Single substitutions in a nanobody directed at an ArsR-type protein

The target was an HTH arsR-type domain-containing protein from Actinomycetota.

Target sequence: MLERSRAEPARRFAALADPARLEIVTLLRDQPRCVCELRDDLGMASNLLSYHLRILREAGFVHGERRGRRIEYRLEPDALERITSDVAELAGVEVS

Starting nanobody (VHH), numbered sequentially rather than by an antibody scheme: QVQLQESGGGLVQAGGSLRLSCAASGITLSNYLTAWYRQTPGKQRERIAIILRRGSTTYVDSVKGRFTISRDDAKNTMYLQMNSLIPEDTAVYYCNLRRYSDAGVEDFWGRGTQVTVSS

Modelled complex:
Amino acid sequence: MLERSRAEPARRFAALADPARLEIVTLLRDQPRCVCELRDDLGMASNLLSYHLRILREAGFVHGERRGRRIEYRLEPDALERITSDVAELAGVEVS
Amino acid sequence: QVQLQESGGGLVQAGGSLRLSCAASGITLSNYLTAWYRQTPGKQRERIAIILRRGSTTYVDSVKGRFTISRDDAKNTMYLQMNSLIPEDTAVYYCNLRRYSDAGVEDFWGRGTQVTVSS
């Protein structure tokens, strides 16, 4: 991808088009959280949570990092700013 | 069958306190994400506090340190203690129960209670 592509913005919008994924992003905006805490706090089956985290990770919203025996998730830096810029570009607002 | 009844709203002077209650019937609160939302005229409903299934809590910045969400599982009732109230807290406050599954989102809402903070 050597040029601006509509595929990347489309993946970002698709990743947020689900209430569970919006909840996960909201919780991670407040603080990093391990996978086990997300699973238990949200009451999700492990495979459902893994599915949602994969979609968010592949779209560049979240990052998982091993911390001992746990995997801790956090928002990628600037993830929310990137989708804000996507919306601005679609609205015809100046893009720097 | 499922009923959520908010109470405890009203008029209060700035700097004052109120405690909102949300009593549930036909549903067990501890099986759900439990939250308080508020809405001012012309704005979208905003979630201000949530208790996650295992009891941890999070707040939006505008109420953090002033508001406390809690739940009494024996009474099947959720509370919002609101301290140091300011006129900007004036809104209709709603309780919410939410659960996620493969089938989607399950939401239950109360009808809301008005809180008015005078200067």

Every structure and binding effect described here was predicted by computation, and none was measured.

(1) Introducing R98N into the binder lowered its predicted affinity for the target. Arg98, in CDR3, had made only glancing contact with the target's Glu23, and the shorter asparagine had no consistent partner. The arginine may have offered a longer-range attraction to the acidic side chain, although so slight a contact did not settle the cause. The starting design remained the running best.

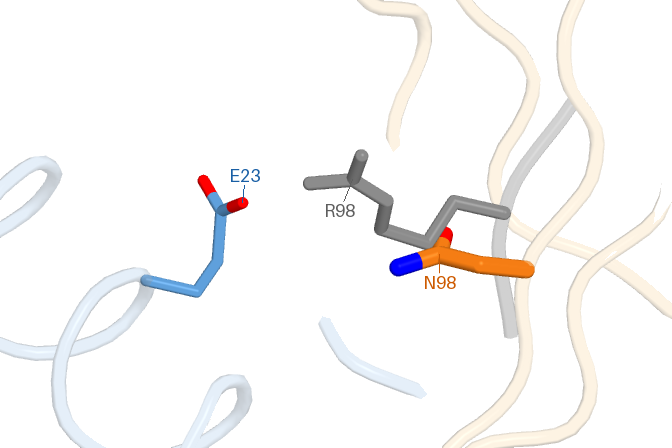
R98N beside the target's Glu23, with the old side chain in gray, the new one in orange and the target residue in blue. These views use one predicted model apiece and draw its polar contacts as dashes; some don't hold up in repeat predictions, and the text doesn't count them.

(2) With the running best as the baseline, L52K lowered the computed affinity and was discarded. Leu52, in CDR2, had rested against the target's Leu27 and Asp41. Lysine formed a salt bridge with Asp41 and touched the neighbouring Asp40, but it left Leu27, and the pose shifted. The binder's Arg53 lost its contacts with Asp41, including a backbone hydrogen bond, and its Tyr100 no longer lay against the target's Glu23. New contacts from binder Leu33 to target Gly43 and from Tyr100 to target Leu42 apparently did not compensate.

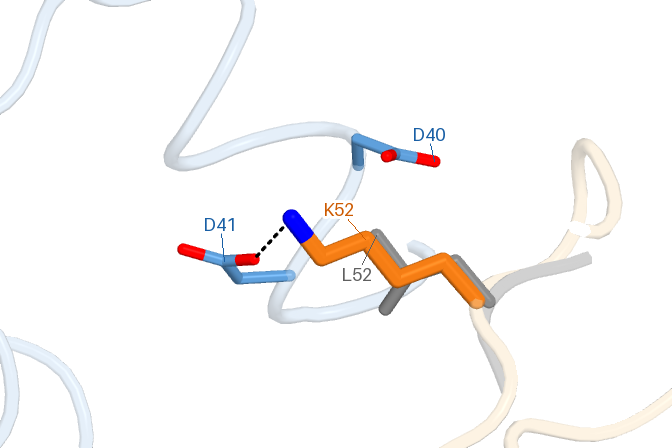
L52K with the target's Asp40 and Asp41, the old binder superimposed on the new pose.

(3) As for R53M, it improved predicted affinity, and this mutant became the running best. Methionine kept the backbone-to-backbone hydrogen bond between this CDR2 position and the target's Asp41 and still leaned on that residue, while exchanging a contact with target Gly43 for one with Leu42. A flexible, nonpolar side chain plausibly suited the surroundings of that leucine better than a charged one.

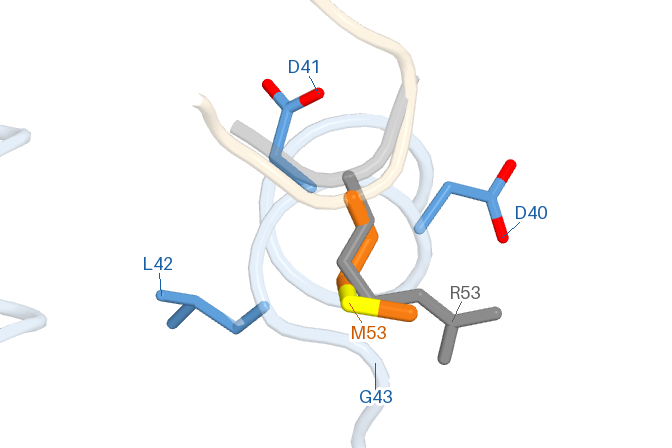
R53M beside the target's Asp40, Asp41, Leu42 and Gly43.

(4) Introducing I50F left the binder's modelled affinity about the same. Ile50, in CDR2, had only grazed the target's Glu23, whereas the larger phenylalanine settled against it. A nonpolar ring offers a carboxylate no conventional hydrogen bond, which may be why the closer contact brought no gain. Ile50 was retained.

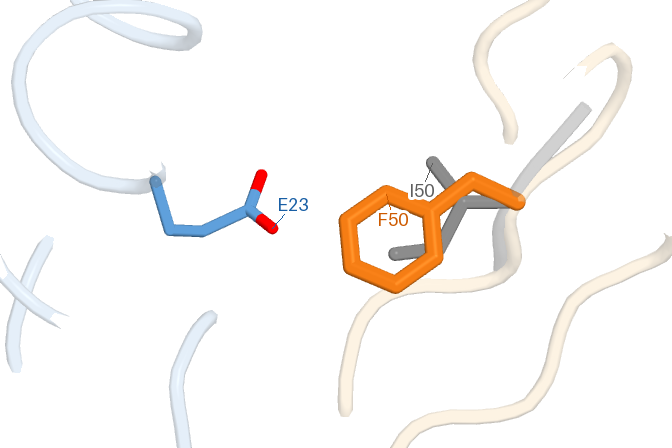
I50F next to the target's Glu23.

(5) Relative to the running best, S101M kept predicted affinity near baseline and was not adopted. Ser101, in CDR3, lay just within reach of the target's Leu48. Methionine could in principle pair well with a leucine, but despite its length the contact remained marginal.

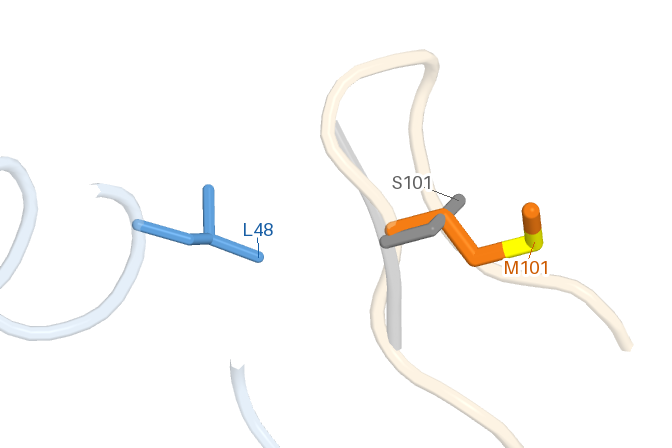
S101M near the target's Leu48.

(6) In the case of L33Y, predicted affinity fell sharply. Leu33, in CDR1, had made a hydrophobic contact with the target's Leu42, and the tyrosine mutant could not be placed reliably on the target. Its contacts were therefore unknown, but a reasonable inference was that a space suited to leucine could not accommodate a long, rigid ring with a polar tip. Leu33 was kept.

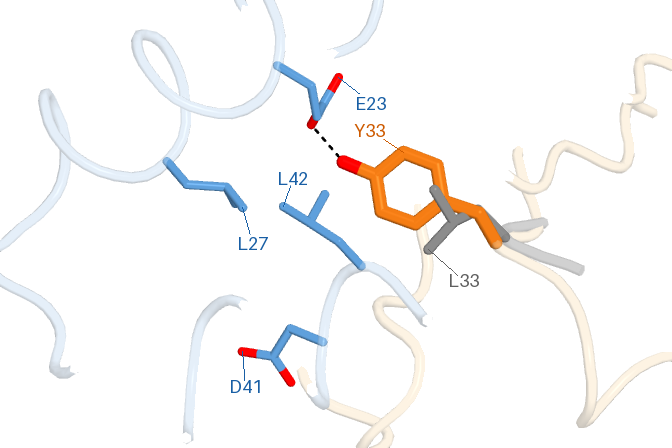
L33Y with the target's Glu23, Leu27, Asp41 and Leu42.

(7) Introducing D102E made little difference to the expected affinity. Asp102, in CDR3, had brushed the target's Leu48, and glutamate, one methylene longer, formed a hydrogen bond to the target's Asn47. Such a bond may gain little when it merely replaces bonds to water. The substitution was not carried forward.

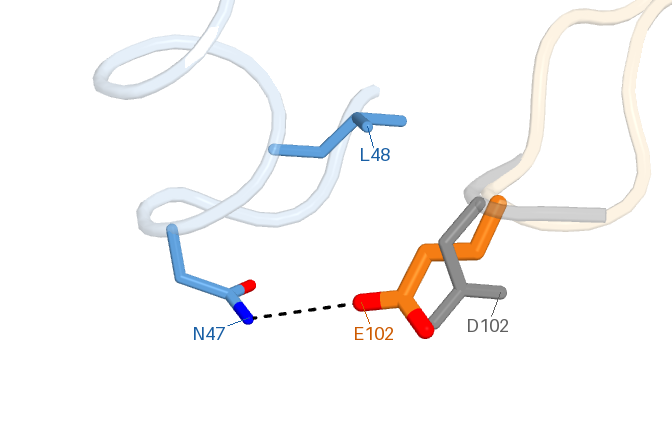
D102E beside the target's Asn47 and Leu48.

(8) Against the running best, Y100R greatly lowered predicted affinity and was rejected. Tyr100, in CDR3, had lain across the target's Pro19, Ala20, Glu23 and Met44 and formed a hydrogen bond to Glu23. The arginine mutant yielded no dependable binding arrangement. Although arginine can pair with glutamate, it probably could not replace an aromatic ring on this largely nonpolar surface.

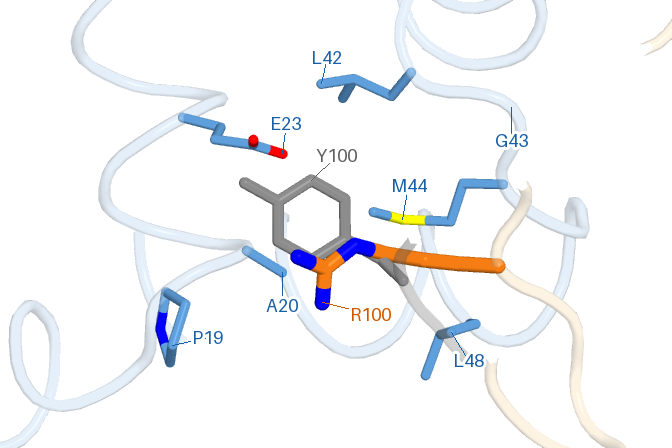
Y100R among the target's Pro19, Ala20, Glu23, Leu42, Gly43, Met44 and Leu48.

(9) As for M53K, it weakened the computed affinity, so Met53 stayed. Lysine preserved the backbone hydrogen bond to the target's Asp41 and the contacts with Asp41 and Leu42, and it also reached Gly43. No lost contact accounted for the decline. Since arginine had also fared worse than methionine, positive charge seemed unfavourable here, despite the acidic target residues nearby.

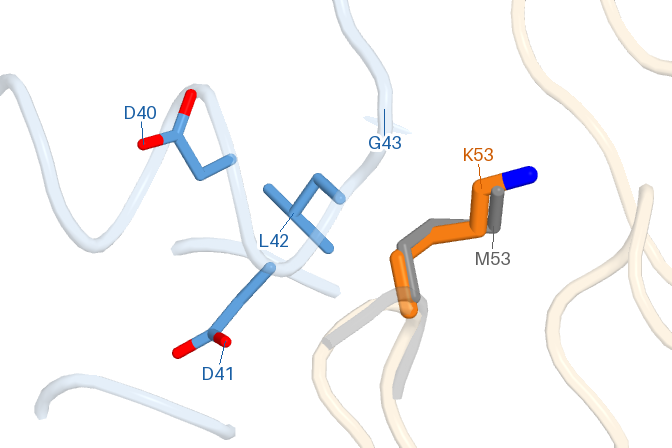
M53K alongside the target's Asp40, Asp41, Leu42 and Gly43.

(10) Introducing T58I into the binder raised its predicted affinity. Thr58, in CDR2, had scarcely met the target's Asp30, whereas isoleucine fitted against it. Both side chains branch at the beta carbon, but isoleucine is larger and lacks the hydroxyl, so the gain may have come from a closer fit of shapes. The mutant, carrying R53M and T58I, became the running best.

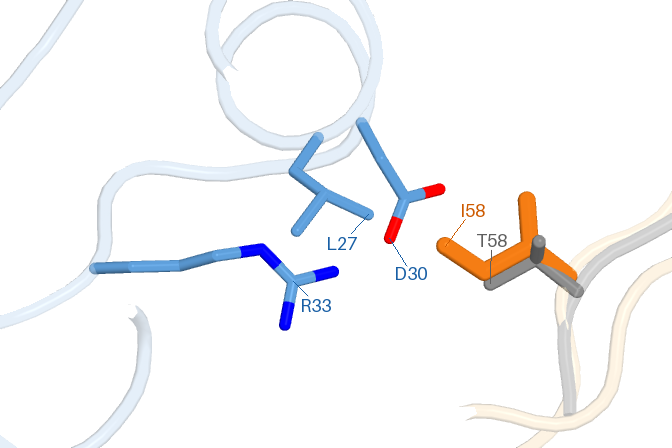
T58I with the target's Leu27, Asp30 and Arg33.

(11) With the new running best as the baseline, Y100P severely reduced modelled affinity and was discarded. Proline retained contact with the target's Met44 but lost Pro19, Ala20 and Glu23, along with the hydrogen bond. Elsewhere, the binder's Met53 gained a contact with target Gly43. Losing the ring's hold on the target helix probably drove the decline, and proline may also have constrained the CDR3 backbone.

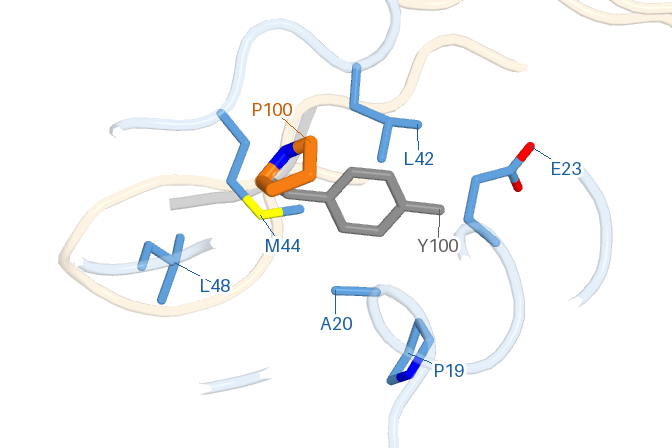
Y100P among the target's Pro19, Ala20, Glu23, Leu42, Met44 and Leu48.

(12) For L52N, the prediction was a large loss of affinity. The binder's Leu52 had spanned the target's Leu27 and Asp41, and with asparagine no trustworthy complex emerged. Asparagine is near leucine in size but polar. Together with the lysine result, this suggested that the position needed a hydrophobic partner for Leu27, and Leu52 was retained.

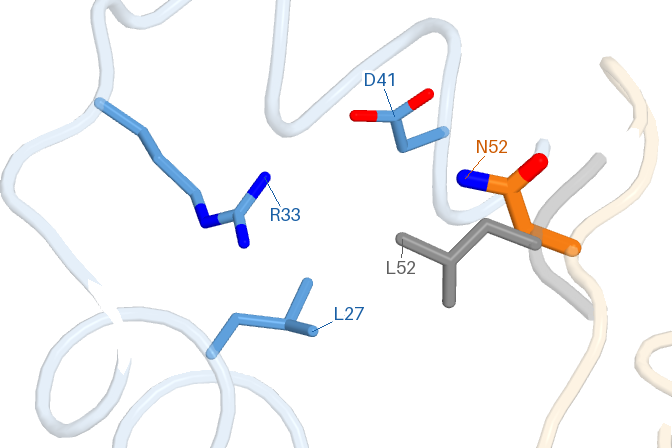
L52N with the target's Leu27, Arg33 and Asp41, the mutant superimposed on the earlier design's pose.

(13) Introducing S101L kept the binder's predicted affinity roughly where it was. Like serine, leucine only skimmed the target's Leu48. Neither it nor methionine had turned that proximity into a close hydrophobic contact, which suggested that position 101 lay at the rim of the interface. The running best was unchanged.

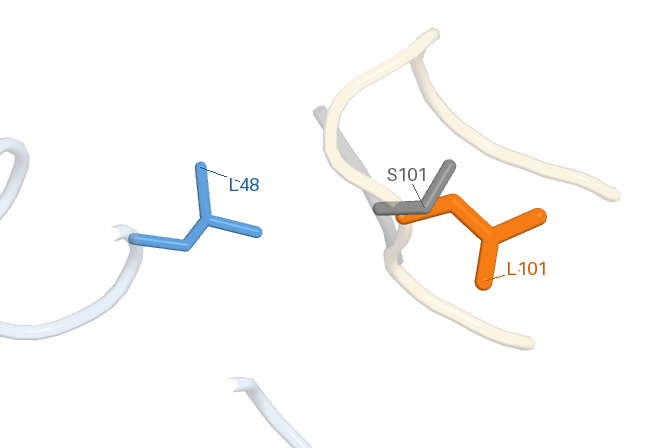
S101L near the target's Leu48.

(14) Compared with a running best that now included T58I, D102E again held computed affinity near baseline. As before, the binder exchanged a faint contact with the target's Leu48 for a hydrogen bond to Asn47. That bond thus brought no evident benefit in either background, and Asp102 was kept.

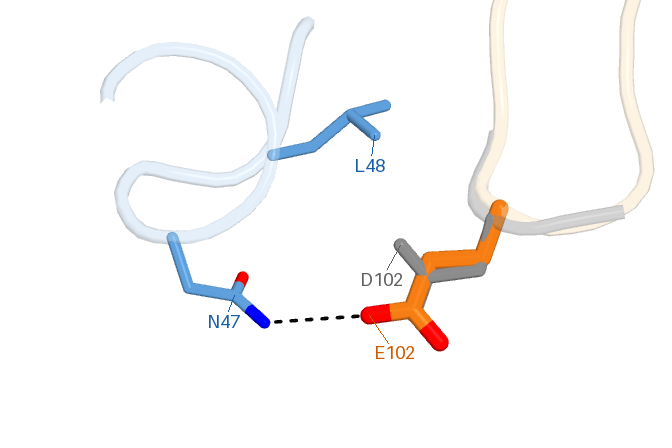
D102E with the target's Asn47 and Leu48.

(15) As for D102R, it left predicted affinity essentially as it was and was not adopted. Arginine made only light contact with the target's Asn47 and Leu48, where aspartate had brushed Leu48 alone. Tolerance of a full charge reversal implied that the charge at this binder position mattered little.

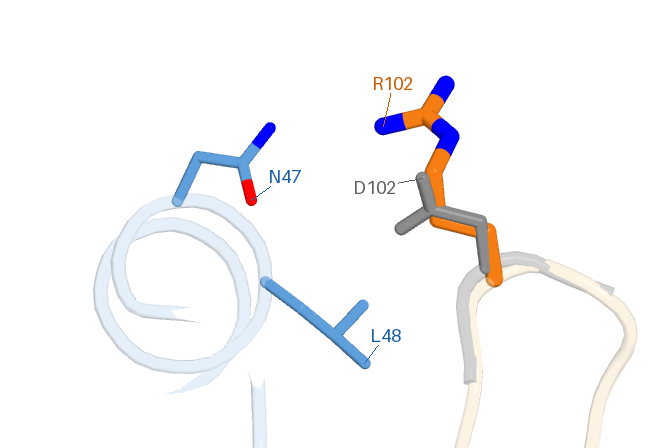
D102R beside the target's Asn47 and Leu48.

(16) Introducing V105N did not appreciably alter the expected affinity. Val105, in CDR3, sat against the target's Pro19, and asparagine did the same. The contact apparently did not require a hydrophobic side chain, perhaps because it was partly open to solvent. Valine stayed in the running best.

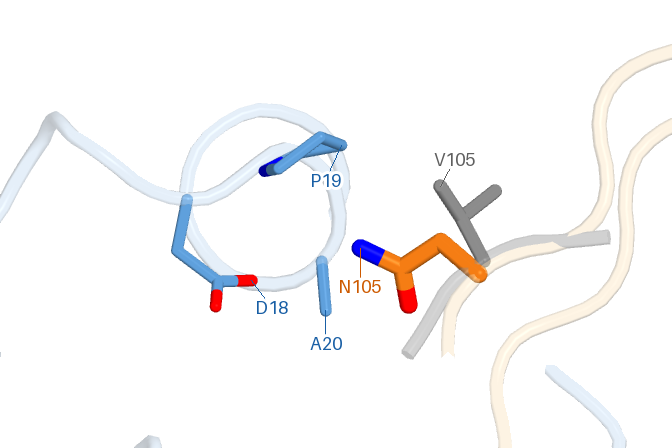
V105N with the target's Asp18, Pro19 and Ala20.

(17) Relative to the running best, V105F kept modelled affinity at about baseline and was set aside. Phenylalanine met the target's Pro19 as valine had, and found no further partner. Aromatic rings often stack favourably on proline, but here small, polar and aromatic side chains all performed similarly.

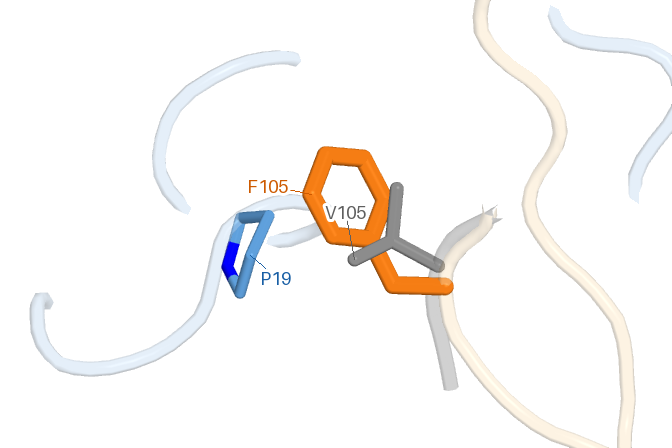
V105F next to the target's Pro19.

(18) In the case of M53V, predicted affinity was largely unchanged, and Met53 was retained. Valine preserved the backbone hydrogen bond to the target's Asp41, kept the contacts with Asp41 and Leu42, and added Gly43, while the binder's Leu33 gained a contact with target Glu23. Lysine at position 53 had touched the same residues as valine yet fared worse. The preference therefore seemed to be for an uncharged, nonpolar side chain rather than for a particular contact.

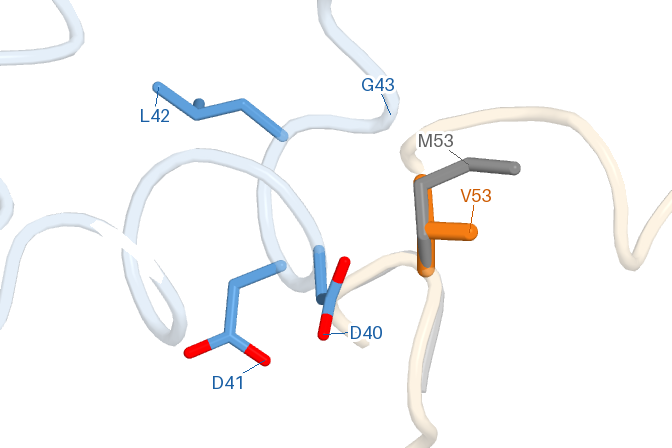
M53V alongside the target's Asp40, Asp41, Leu42 and Gly43.

(19) Introducing D102Q left the binder's computed affinity about level, and it was not carried forward. Glutamine added a slight contact with the target's Asn47 to the marginal one with Leu48. Acidic, basic and neutral residues had thus behaved alike, consistent with a peripheral role for position 102.

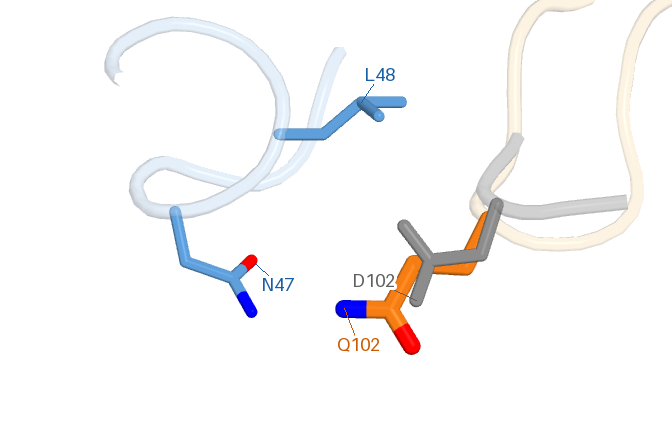
D102Q near the target's Asn47 and Leu48.

The best design overall was mutant 10, which combined R53M and T58I. Its predicted binding was far better than that of the starting nanobody, and its interface was modelled with moderate confidence.

Final sequence: QVQLQESGGGLVQAGGSLRLSCAASGITLSNYLTAWYRQTPGKQRERIAIILMRGSTIYVDSVKGRFTISRDDAKNTMYLQMNSLIPEDTAVYYCNLRRYSDAGVEDFWGRGTQVTVSS

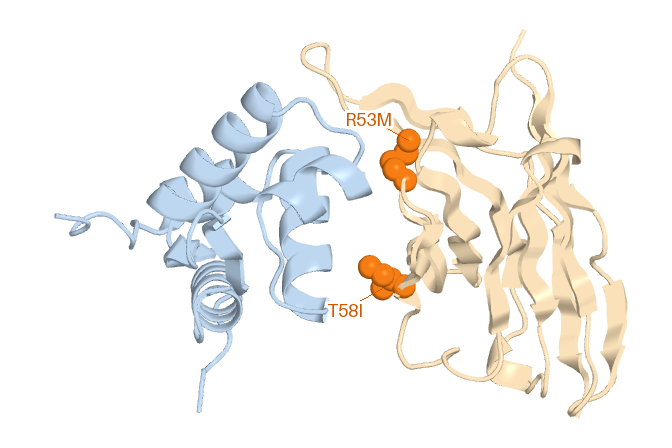
The whole final complex, with the target in pale blue, the binder in pale orange and the side chains introduced by R53M and T58I as orange spheres.

Taken together, the predictions favoured a binder built around Tyr100, Leu52 and Leu33. Tyr100 supplied an aromatic ring for the target's Pro19, Ala20 and Met44 and a hydrogen bond to Glu23. Leu52 provided an aliphatic partner for the target's Leu27 and Asp41, and Leu33 did so for its Leu42. The gains came from nonpolar side chains in CDR2: methionine at position 53, where valine served about equally well and the backbone bonded to target Asp41, and isoleucine at position 58, against target Asp30. The final model also contained a salt bridge from the binder's framework Arg47 to target Glu23 and a contact from binder Arg54 to target Asp40, although neither was tested by substitution.

The predictions disfavoured lysine or asparagine at binder position 52, positive charge at 53, tyrosine at 33, arginine or proline at 100, and replacement of Arg98 with asparagine. The substitutions tried at 50, 101, 102 and 105 made little difference. Although the target site was rich in acidic residues, no added positive charge improved predicted binding, and the favoured course was to preserve the tyrosine and both leucines while improving the nonpolar fit around them.